# Reading a nanobody interface with ClpS

The target is ClpS, the adapter protein of the ATP-dependent Clp protease, from Verrucomicrobiota.

Target sequence: MAVAQLTSPEVVKEESVEDKVKEAFDQLWGVIVWNDPINLMSYVVYVFQRVLKMSKQDATRHMLEVHNKGKSMVAKETKEKAELLVHQLQGFGLQATMEKT

Starting nanobody (VHH): EVQLVESGGGVVQPGGSLRLSCAASGFTFSDSIMYWYRQAAGIERELIASIDEGGSTWYADSVKGRFTISRDNSENTMYLQMNSLRAEDTGLYYCVKVDDGDGLPWSYDDIIHWGQGTLVTVSS

Structure prediction before any mutation:
Amino acid sequence: MAVAQLTSPEVVKEESVEDKVKEAFDQLWGVIVWNDPINLMSYVVYVFQRVLKMSKQDATRHMLEVHNKGKSMVAKETKEKAELLVHQLQGFGLQATMEKT
Amino acid sequence: EVQLVESGGGVVQPGGSLRLSCAASGFTFSDSIMYWYRQAAGIERELIASIDEGGSTWYADSVKGRFTISRDNSENTMYLQMNSLRAEDTGLYYCVKVDDGDGLPWSYDDIIHWGQGTLVTVSS
Repeated sequence: MAVAQLTSPEVVKEESVEDKVKEAFDQLWGVIVWNDPINLMSYVVYVFQRVLKMSKQDATRHMLEVHNKGKSMVAKETKEKAELLVHQLQGFGLQATMEKT
Repeated sequence: EVQLVESGGGVVQPGGSLRLSCAASGFTFSDSIMYWYRQAAGIERELIASIDEGGSTWYADSVKGRFTISRDNSENTMYLQMNSLRAEDTGLYYCVKVDDGDGLPWSYDDIIHWGQGTLVTVSS
């Protein structure tokens, strides 16, 4: 049996779409990476590129912010996506948390 | 080995303009992402602009619309055009390069290279 991933077309009501967008925006969560004396700066850049799909320029900018200011907000996502990103960043050994924006 | 030399700082009135230069040597400039930082007295360093090898730019909100970063790969030089200068723009401006490593992100530590800085004073 071939494994297939099937997805249904998303059916969205006009009013429901507007309400969902406003609610999602109001419930966006910031993913925060904190300065960590254990991890090399070049490793942090690598992880940002791999997990957060950043360009090298953006990943380096966030790494520099972590180094200089002690932390950086590296993503704003829905709660579920932010939880996934925090888990992935922590799995690579970074100190990551999330907070409501 | 990596050398970054800033120039073009000076004293200017609010609303004025300055153009900073960063002469680079000791690495392949055309393949590098370049950064401008600044530091006012008693304040931590602020990353204000960057430009990648393909010319794509990023700006901090504090300078967006007033500052323009550019590069000339034939001269191994990066520039920062600063317009509509304000008192809060006063500070030391640094050219910065961050090493790529040898293609392995865990092969280096201490990968940030700073120039000596050039002073910009915006006097009211």

Residues are numbered sequentially along each chain, not by an antibody scheme. All structures and binding effects here are computed estimates, untested by experiment.

The site on the target includes a strand carrying W34, a loop from N35 to L40, and helical stretches around M41 and from K56 to N68. At the start, the binder's CDR1 residue I33 rests on target K56 and Q57. In CDR2, S50 and S56 hydrogen-bond to target Q57, while W58 joins framework L47 against target R61. Binder Y35, Y37, V98 and I112 gather around target L64, and CDR3 residues I111 and I112 cover target M41.

Each trial mutates the working design, the best variant so far, and is compared with it.

## 1. T57Q and W58D

The predicted effect of T57Q with W58D is negative, so neither is kept. Binder T57 only grazes target Q57, but W58 lies against target R61. The variant cannot be placed reliably. One inference is that aspartate, despite its complementary charge, cannot replace the broad ring that tryptophan offers an arginine.

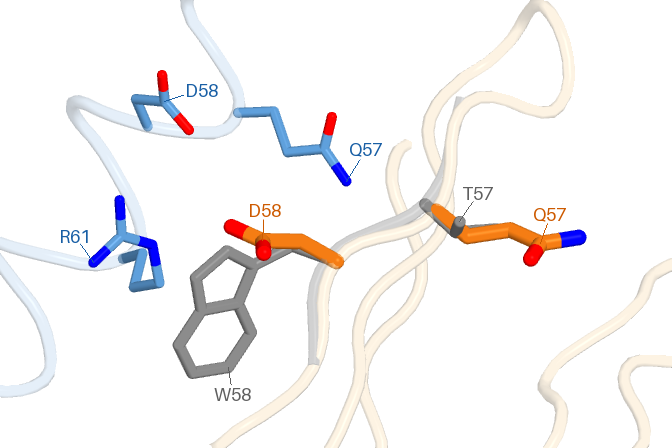
Binder W58D and T57Q are laid onto the earlier pose near target Q57, D58 and R61, with old side chains gray, new ones orange and target residues blue. The close-ups each come from a single predicted structure, whose polar contacts are dashed; the description keeps to bonds found in a majority of the models.

## 2. Y35S, S56Q and W58D

With Y35S, S56Q and W58D, the nanobody is expected to be a much weaker binder, and the starting design stays. Two aromatic rings disappear: Y35 from target T60 and L64, and W58 from target R61. Lost packing is a plausible cause, though the new pose is too uncertain to show whether the backbone bond at binder position 56 survives.

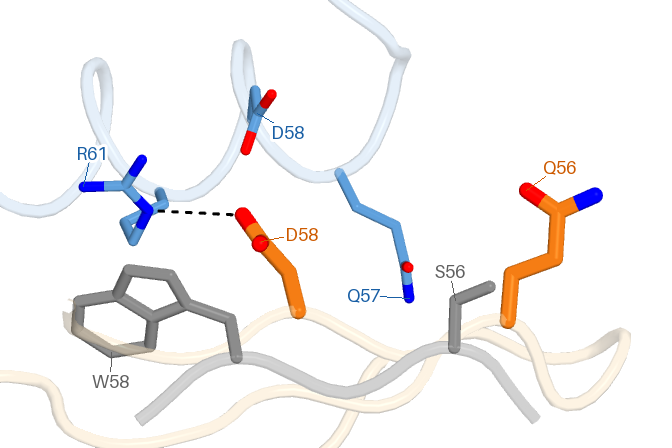
Binder W58D and S56Q appear with target Q57, D58 and R61.

## 3. D52Q, P105F and D109M

D52Q, P105F and D109M are together predicted to be strongly deleterious and are dropped. The original residues only brush target Q57, Y43 and M41, respectively, and the variant has no dependable pose. Such light contacts do not explain so large an effect.

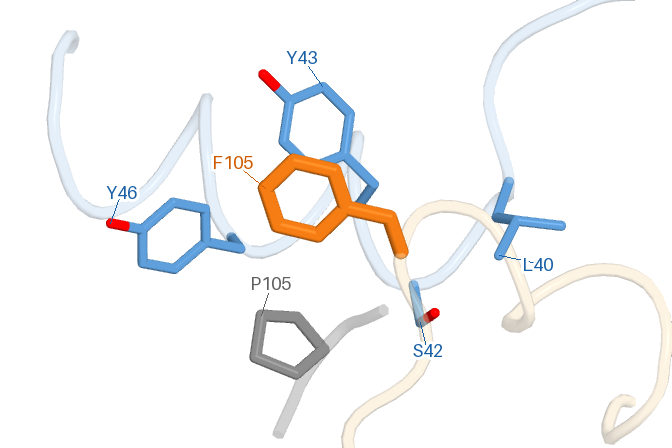
P105F is overlaid on the earlier pose beside target L40, S42, Y43 and Y46.

## 4. D52L and T57I

For D52L with T57I, the predicted effect is strongly negative, and the working design is unchanged. Both polar CDR2 residues sit at the fringe of target Q57. Hydrophobic replacements may suit this hydrogen-bonding neighborhood poorly, but the model offers no trustworthy arrangement to inspect.

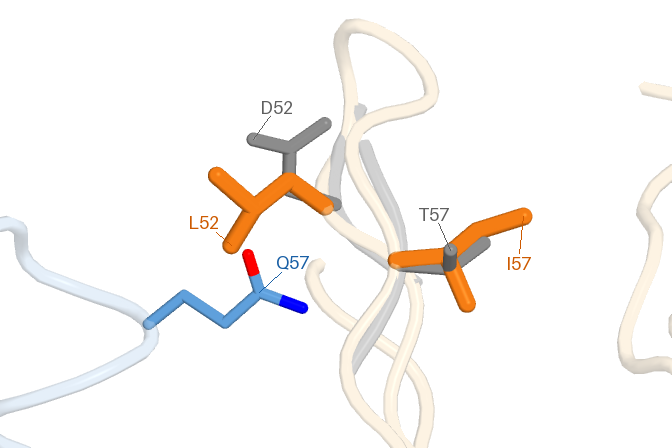
Binder D52L and T57I are placed on the earlier pose next to target Q57.

## 5. S50Y

S50Y alone is predicted to be strongly deleterious and is discarded. Binder S50 hydrogen-bonds to target Q57 through both backbone and side chain, whereas the variant's placement is uncertain. Tyrosine keeps a hydroxyl but carries it beyond a bulky ring, probably too far out for a space that fits serine.

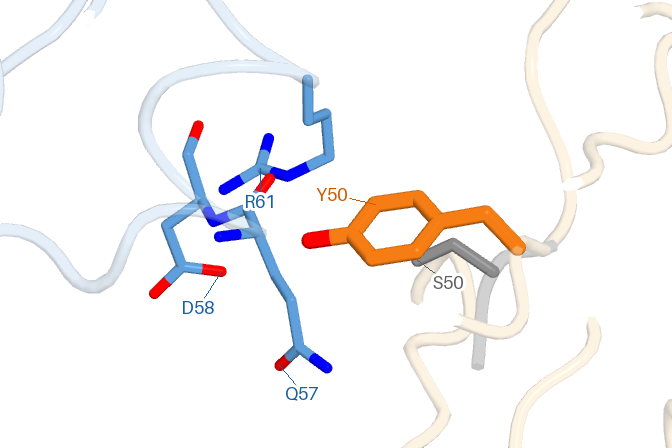
S50Y is shown with target Q57, D58 and R61.

## 6. P105I, W106F and Y108R

The CDR3 mutations P105I, W106F and Y108R are predicted to be roughly neutral and are not carried forward. All three original residues touch the target only lightly. Afterward, I105 packs against target L40 and F106 grazes it, while R108 lies on target M41 and hydrogen-bonds to target N35 and the D36 backbone. Added contacts need not improve predicted binding, perhaps because polar groups must shed water to form them.

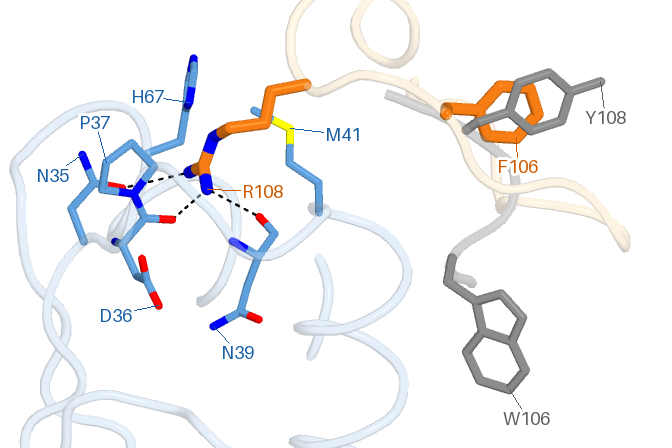
Y108R and W106F appear near target N35, D36, M41 and H67, with the old binder laid onto the new pose.

## 7. I33T, S56R and W58V

The variant with I33T, S56R and W58V is expected to be a far weaker binder and is set aside. Threonine adds polarity where I33 meets target K56 and Q57, arginine adds bulk near that glutamine, and valine removes the ring against target R61. Without a reliable pose the causes remain unclear, although W58 is again among the residues replaced.

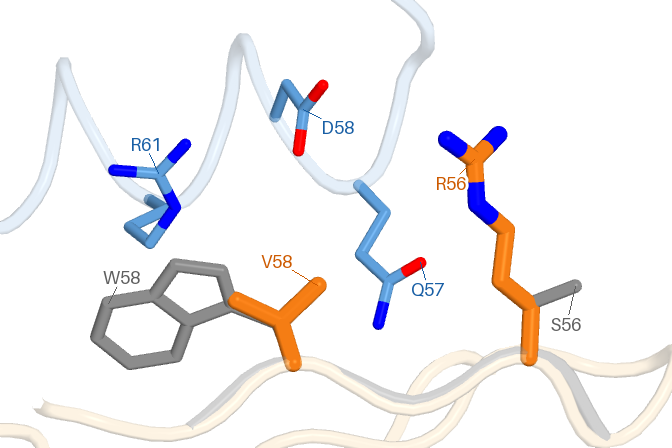
W58V and S56R are superimposed on the earlier pose by target Q57, D58 and R61.

## 8. S50H and W106V

Pairing S50H with W106V has a strongly negative predicted effect, so the starting design remains. Binder W106 only skims target L40 and S42 at this stage, while S50 bonds to target Q57. The new geometry is unresolved, but the result fits trial 5 in suggesting that position 50 has no room for a ring.

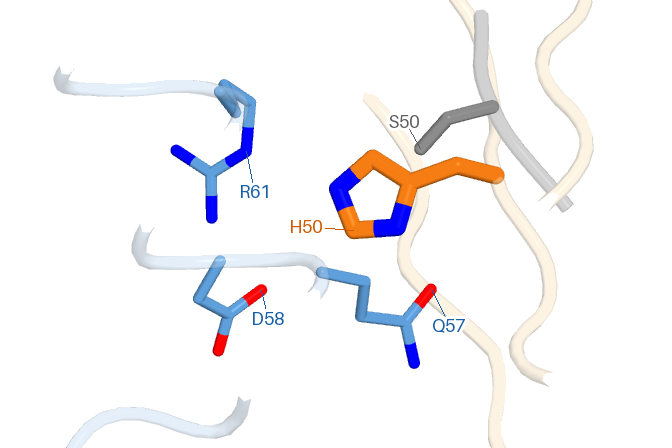
S50H is drawn beside target Q57, D58 and R61.

## 9. D99S, G101D and P105L

D99S, G101D and P105L are predicted to be beneficial, and all enter the working design. Beforehand, only P105 even grazes the target, at Y43; afterward, none of the three holds a steady contact. The pose shifts, bringing binder D102 onto target S42 and taking I112 off target M41. The benefit may be indirect, since replacing glycine and proline changes the shapes CDR3 can adopt.

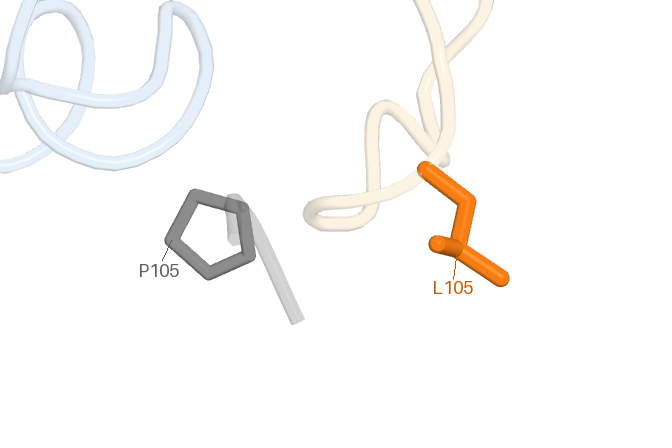
P105L is shown with the old binder laid onto the new pose and no target residue close enough to draw.

## 10. G103F

The predicted effect of G103F is positive, and it is kept. Where glycine only brushes target L40, F103 makes a backbone-to-backbone hydrogen bond with target M41. The pose moves again: binder D102 meets target L40, and L105 packs against target N35 and pairs backbones with target N39. Losses include the salt bridge from binder D100 to target K56. Because F103 bonds through its main chain, loop shape may matter more than the ring.

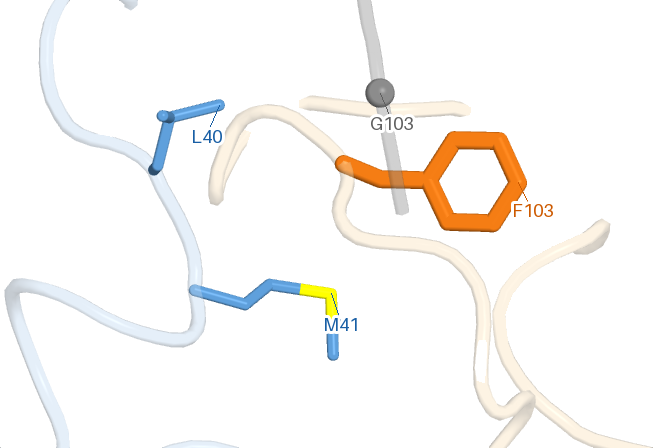
G103F appears with target L40 and M41, the old binder overlaid on the new pose.

## 11. T57D and L105I

T57D with L105I is expected to give a weaker binder and is not adopted. Binder position 57 stays marginal. L105, however, nestles among target N35, V44, M63 and V66, with backbone bonds to target N39 and H67, whereas I105 merely grazes target L40. The pose shifts and F103 loses its backbone bond. Isoleucine branches closer to the backbone, which may disturb this loop arrangement.

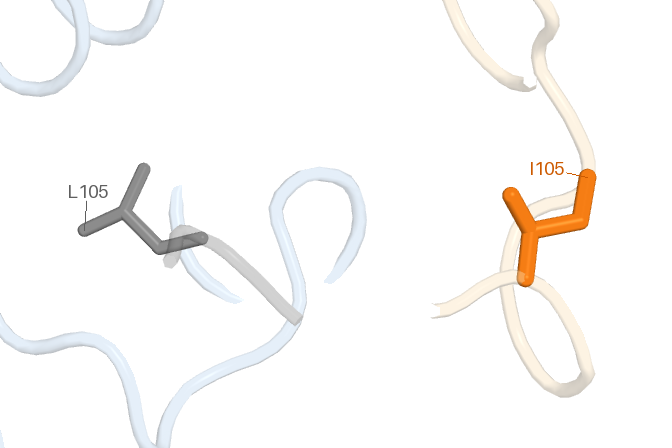
L105I is shown with the old binder on the new pose and no target residue within drawing range.

## 12. F103R and I111N

Together, F103R and I111N are predicted to be beneficial, and both join the working design. R103 gives up the backbone bond and only skims target L40; N111 keeps target M41 but leaves H67. Elsewhere, binder Y35 packs against target T60, V98 reaches target M41 and Y37 hydrogen-bonds to target N68, while D102 loses its bonds to target S42. The mutated residues' own contacts do not explain the gain.

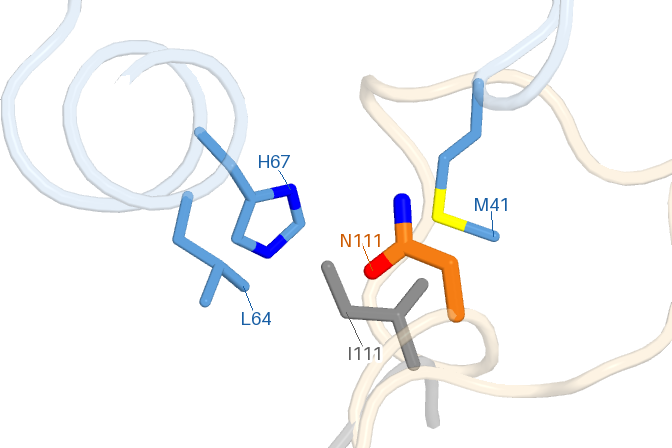
I111N is drawn with target M41, L64 and H67.

## 13. V98L and D109L

V98L plus D109L has a strongly negative predicted effect, and neither is retained. Binder V98 fits against target M41, T60, M63 and L64, but the longer leucine keeps only M41 and L64. L109 packs against target H67, which aspartate scarcely reaches. Either a poorer fit at 98 or the lost charge at 109 could be responsible.

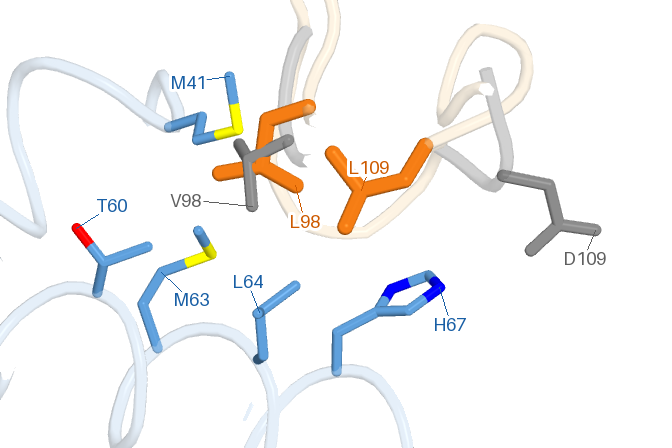
V98L and D109L appear among target M41, T60, M63, L64 and H67.

## 14. S99D and Y108F

S99D and Y108F are predicted to be deleterious, leaving the working design as it is. They lose faint contacts with target M41 and H67, respectively. The gains of binder Y35, Y37 and V98 in trial 12 also reverse, while D102 recovers its bonds to target S42. This suggests that the former contacts are worth more than the latter.

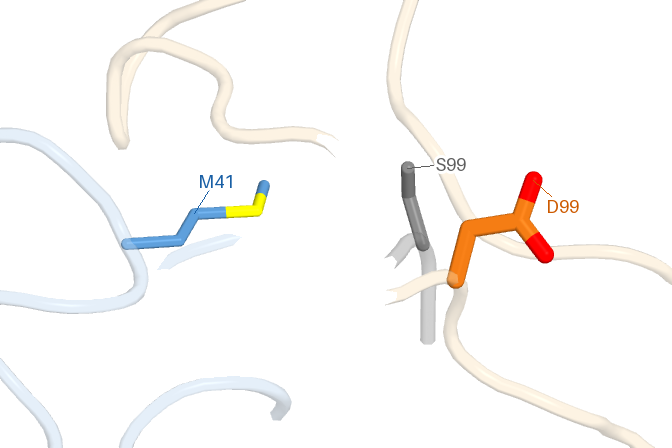
S99D is shown beside target M41.

## 15. S56R and D109Y

A much weaker binder is expected from S56R with D109Y, and both are dropped. R56 keeps the backbone bond to target Q57 and adds hydrogen bonds to target S55 and Q57. Position 109 still only brushes target H67. These contacts leave the decline unexplained, though D109 is also replaced in trials 3 and 13.

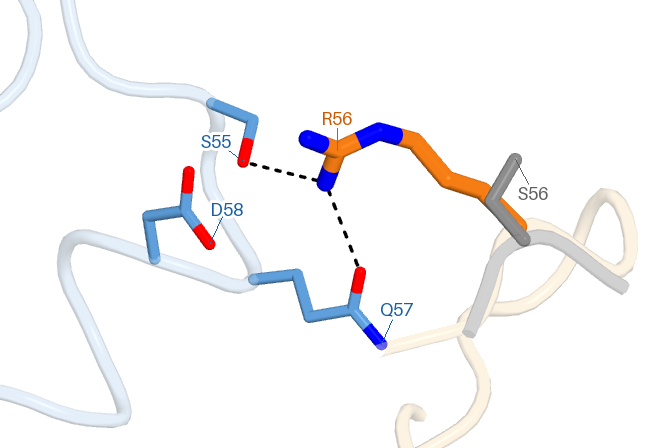
S56R appears with target S55, Q57 and D58.

## 16. L105P and N111I

The predicted effect of L105P with N111I is strongly positive, and both are kept, restoring the starting residues. Binder N111 packs only against target M41, whereas I111 also reaches M63 and H67, a surface that plausibly favors a hydrophobic side chain. P105 retains target L40 but gives up leucine's contacts with I38 and N39; it may help by stiffening CDR3. Neither mutation can be credited alone.

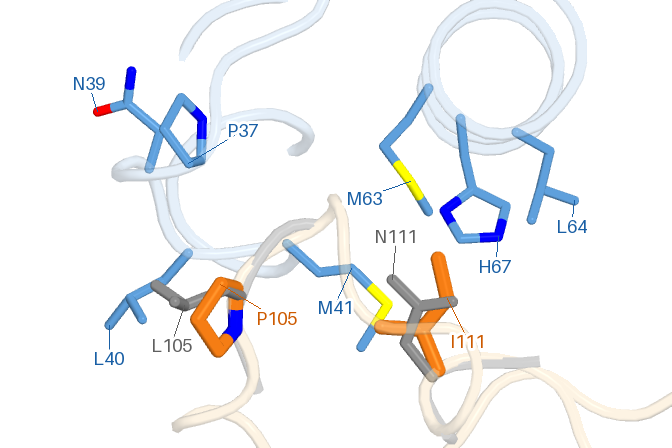
L105P and N111I are shown with target residues including N39, L40, M41, M63 and H67.

## What ClpS wants from a binder

The best design overall comes from trial 16: EVQLVESGGGVVQPGGSLRLSCAASGFTFSDSIMYWYRQAAGIERELIASIDEGGSTWYADSVKGRFTISRDNSENTMYLQMNSLRAEDTGLYYCVKVSDDDRLPWSYDDIIHWGQGTLVTVSS

It differs from the start by D99S, G101D and G103R, has a confidently modeled interface, and is expected to be a much stronger binder. None of these residues is a main contact, so they probably act by reshaping CDR3.

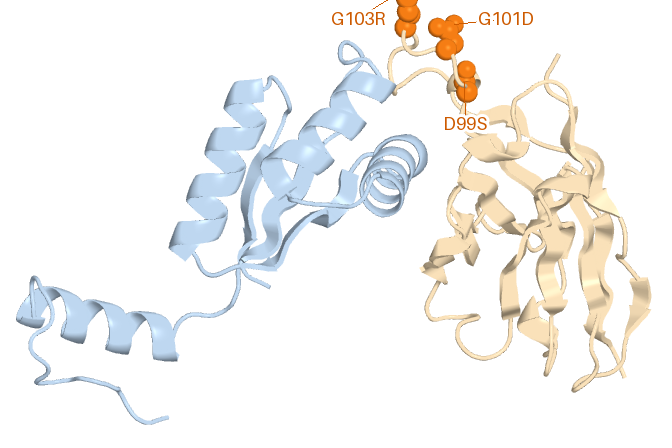
The final complex shows the target in pale blue and the binder in pale orange, with side chains that differ from the start as orange spheres.

The predictions favor a CDR3 that seats the large aromatic W106 against target W34, M41, V44, M63 and V66, with hydrogen bonds to target N35, D36, N39 and H67. Nearby, binder L104 pairs backbones with target M41, P105 covers target L40 and D102 meets target S42. Hydrophobic V98, I111 and I112, with Y35, cover the target's M41 and L64 patch, while Y37 bonds to target N68.

In CDR2, they favor small, polar S50 and S56 at target Q57 and aromatic W58 at target R61. The clearest thing to avoid is a ring at binder position 50. Replacing D52, W58 or D109, or lengthening V98, also accompanies weaker predicted binding, although each is tested only alongside other mutations.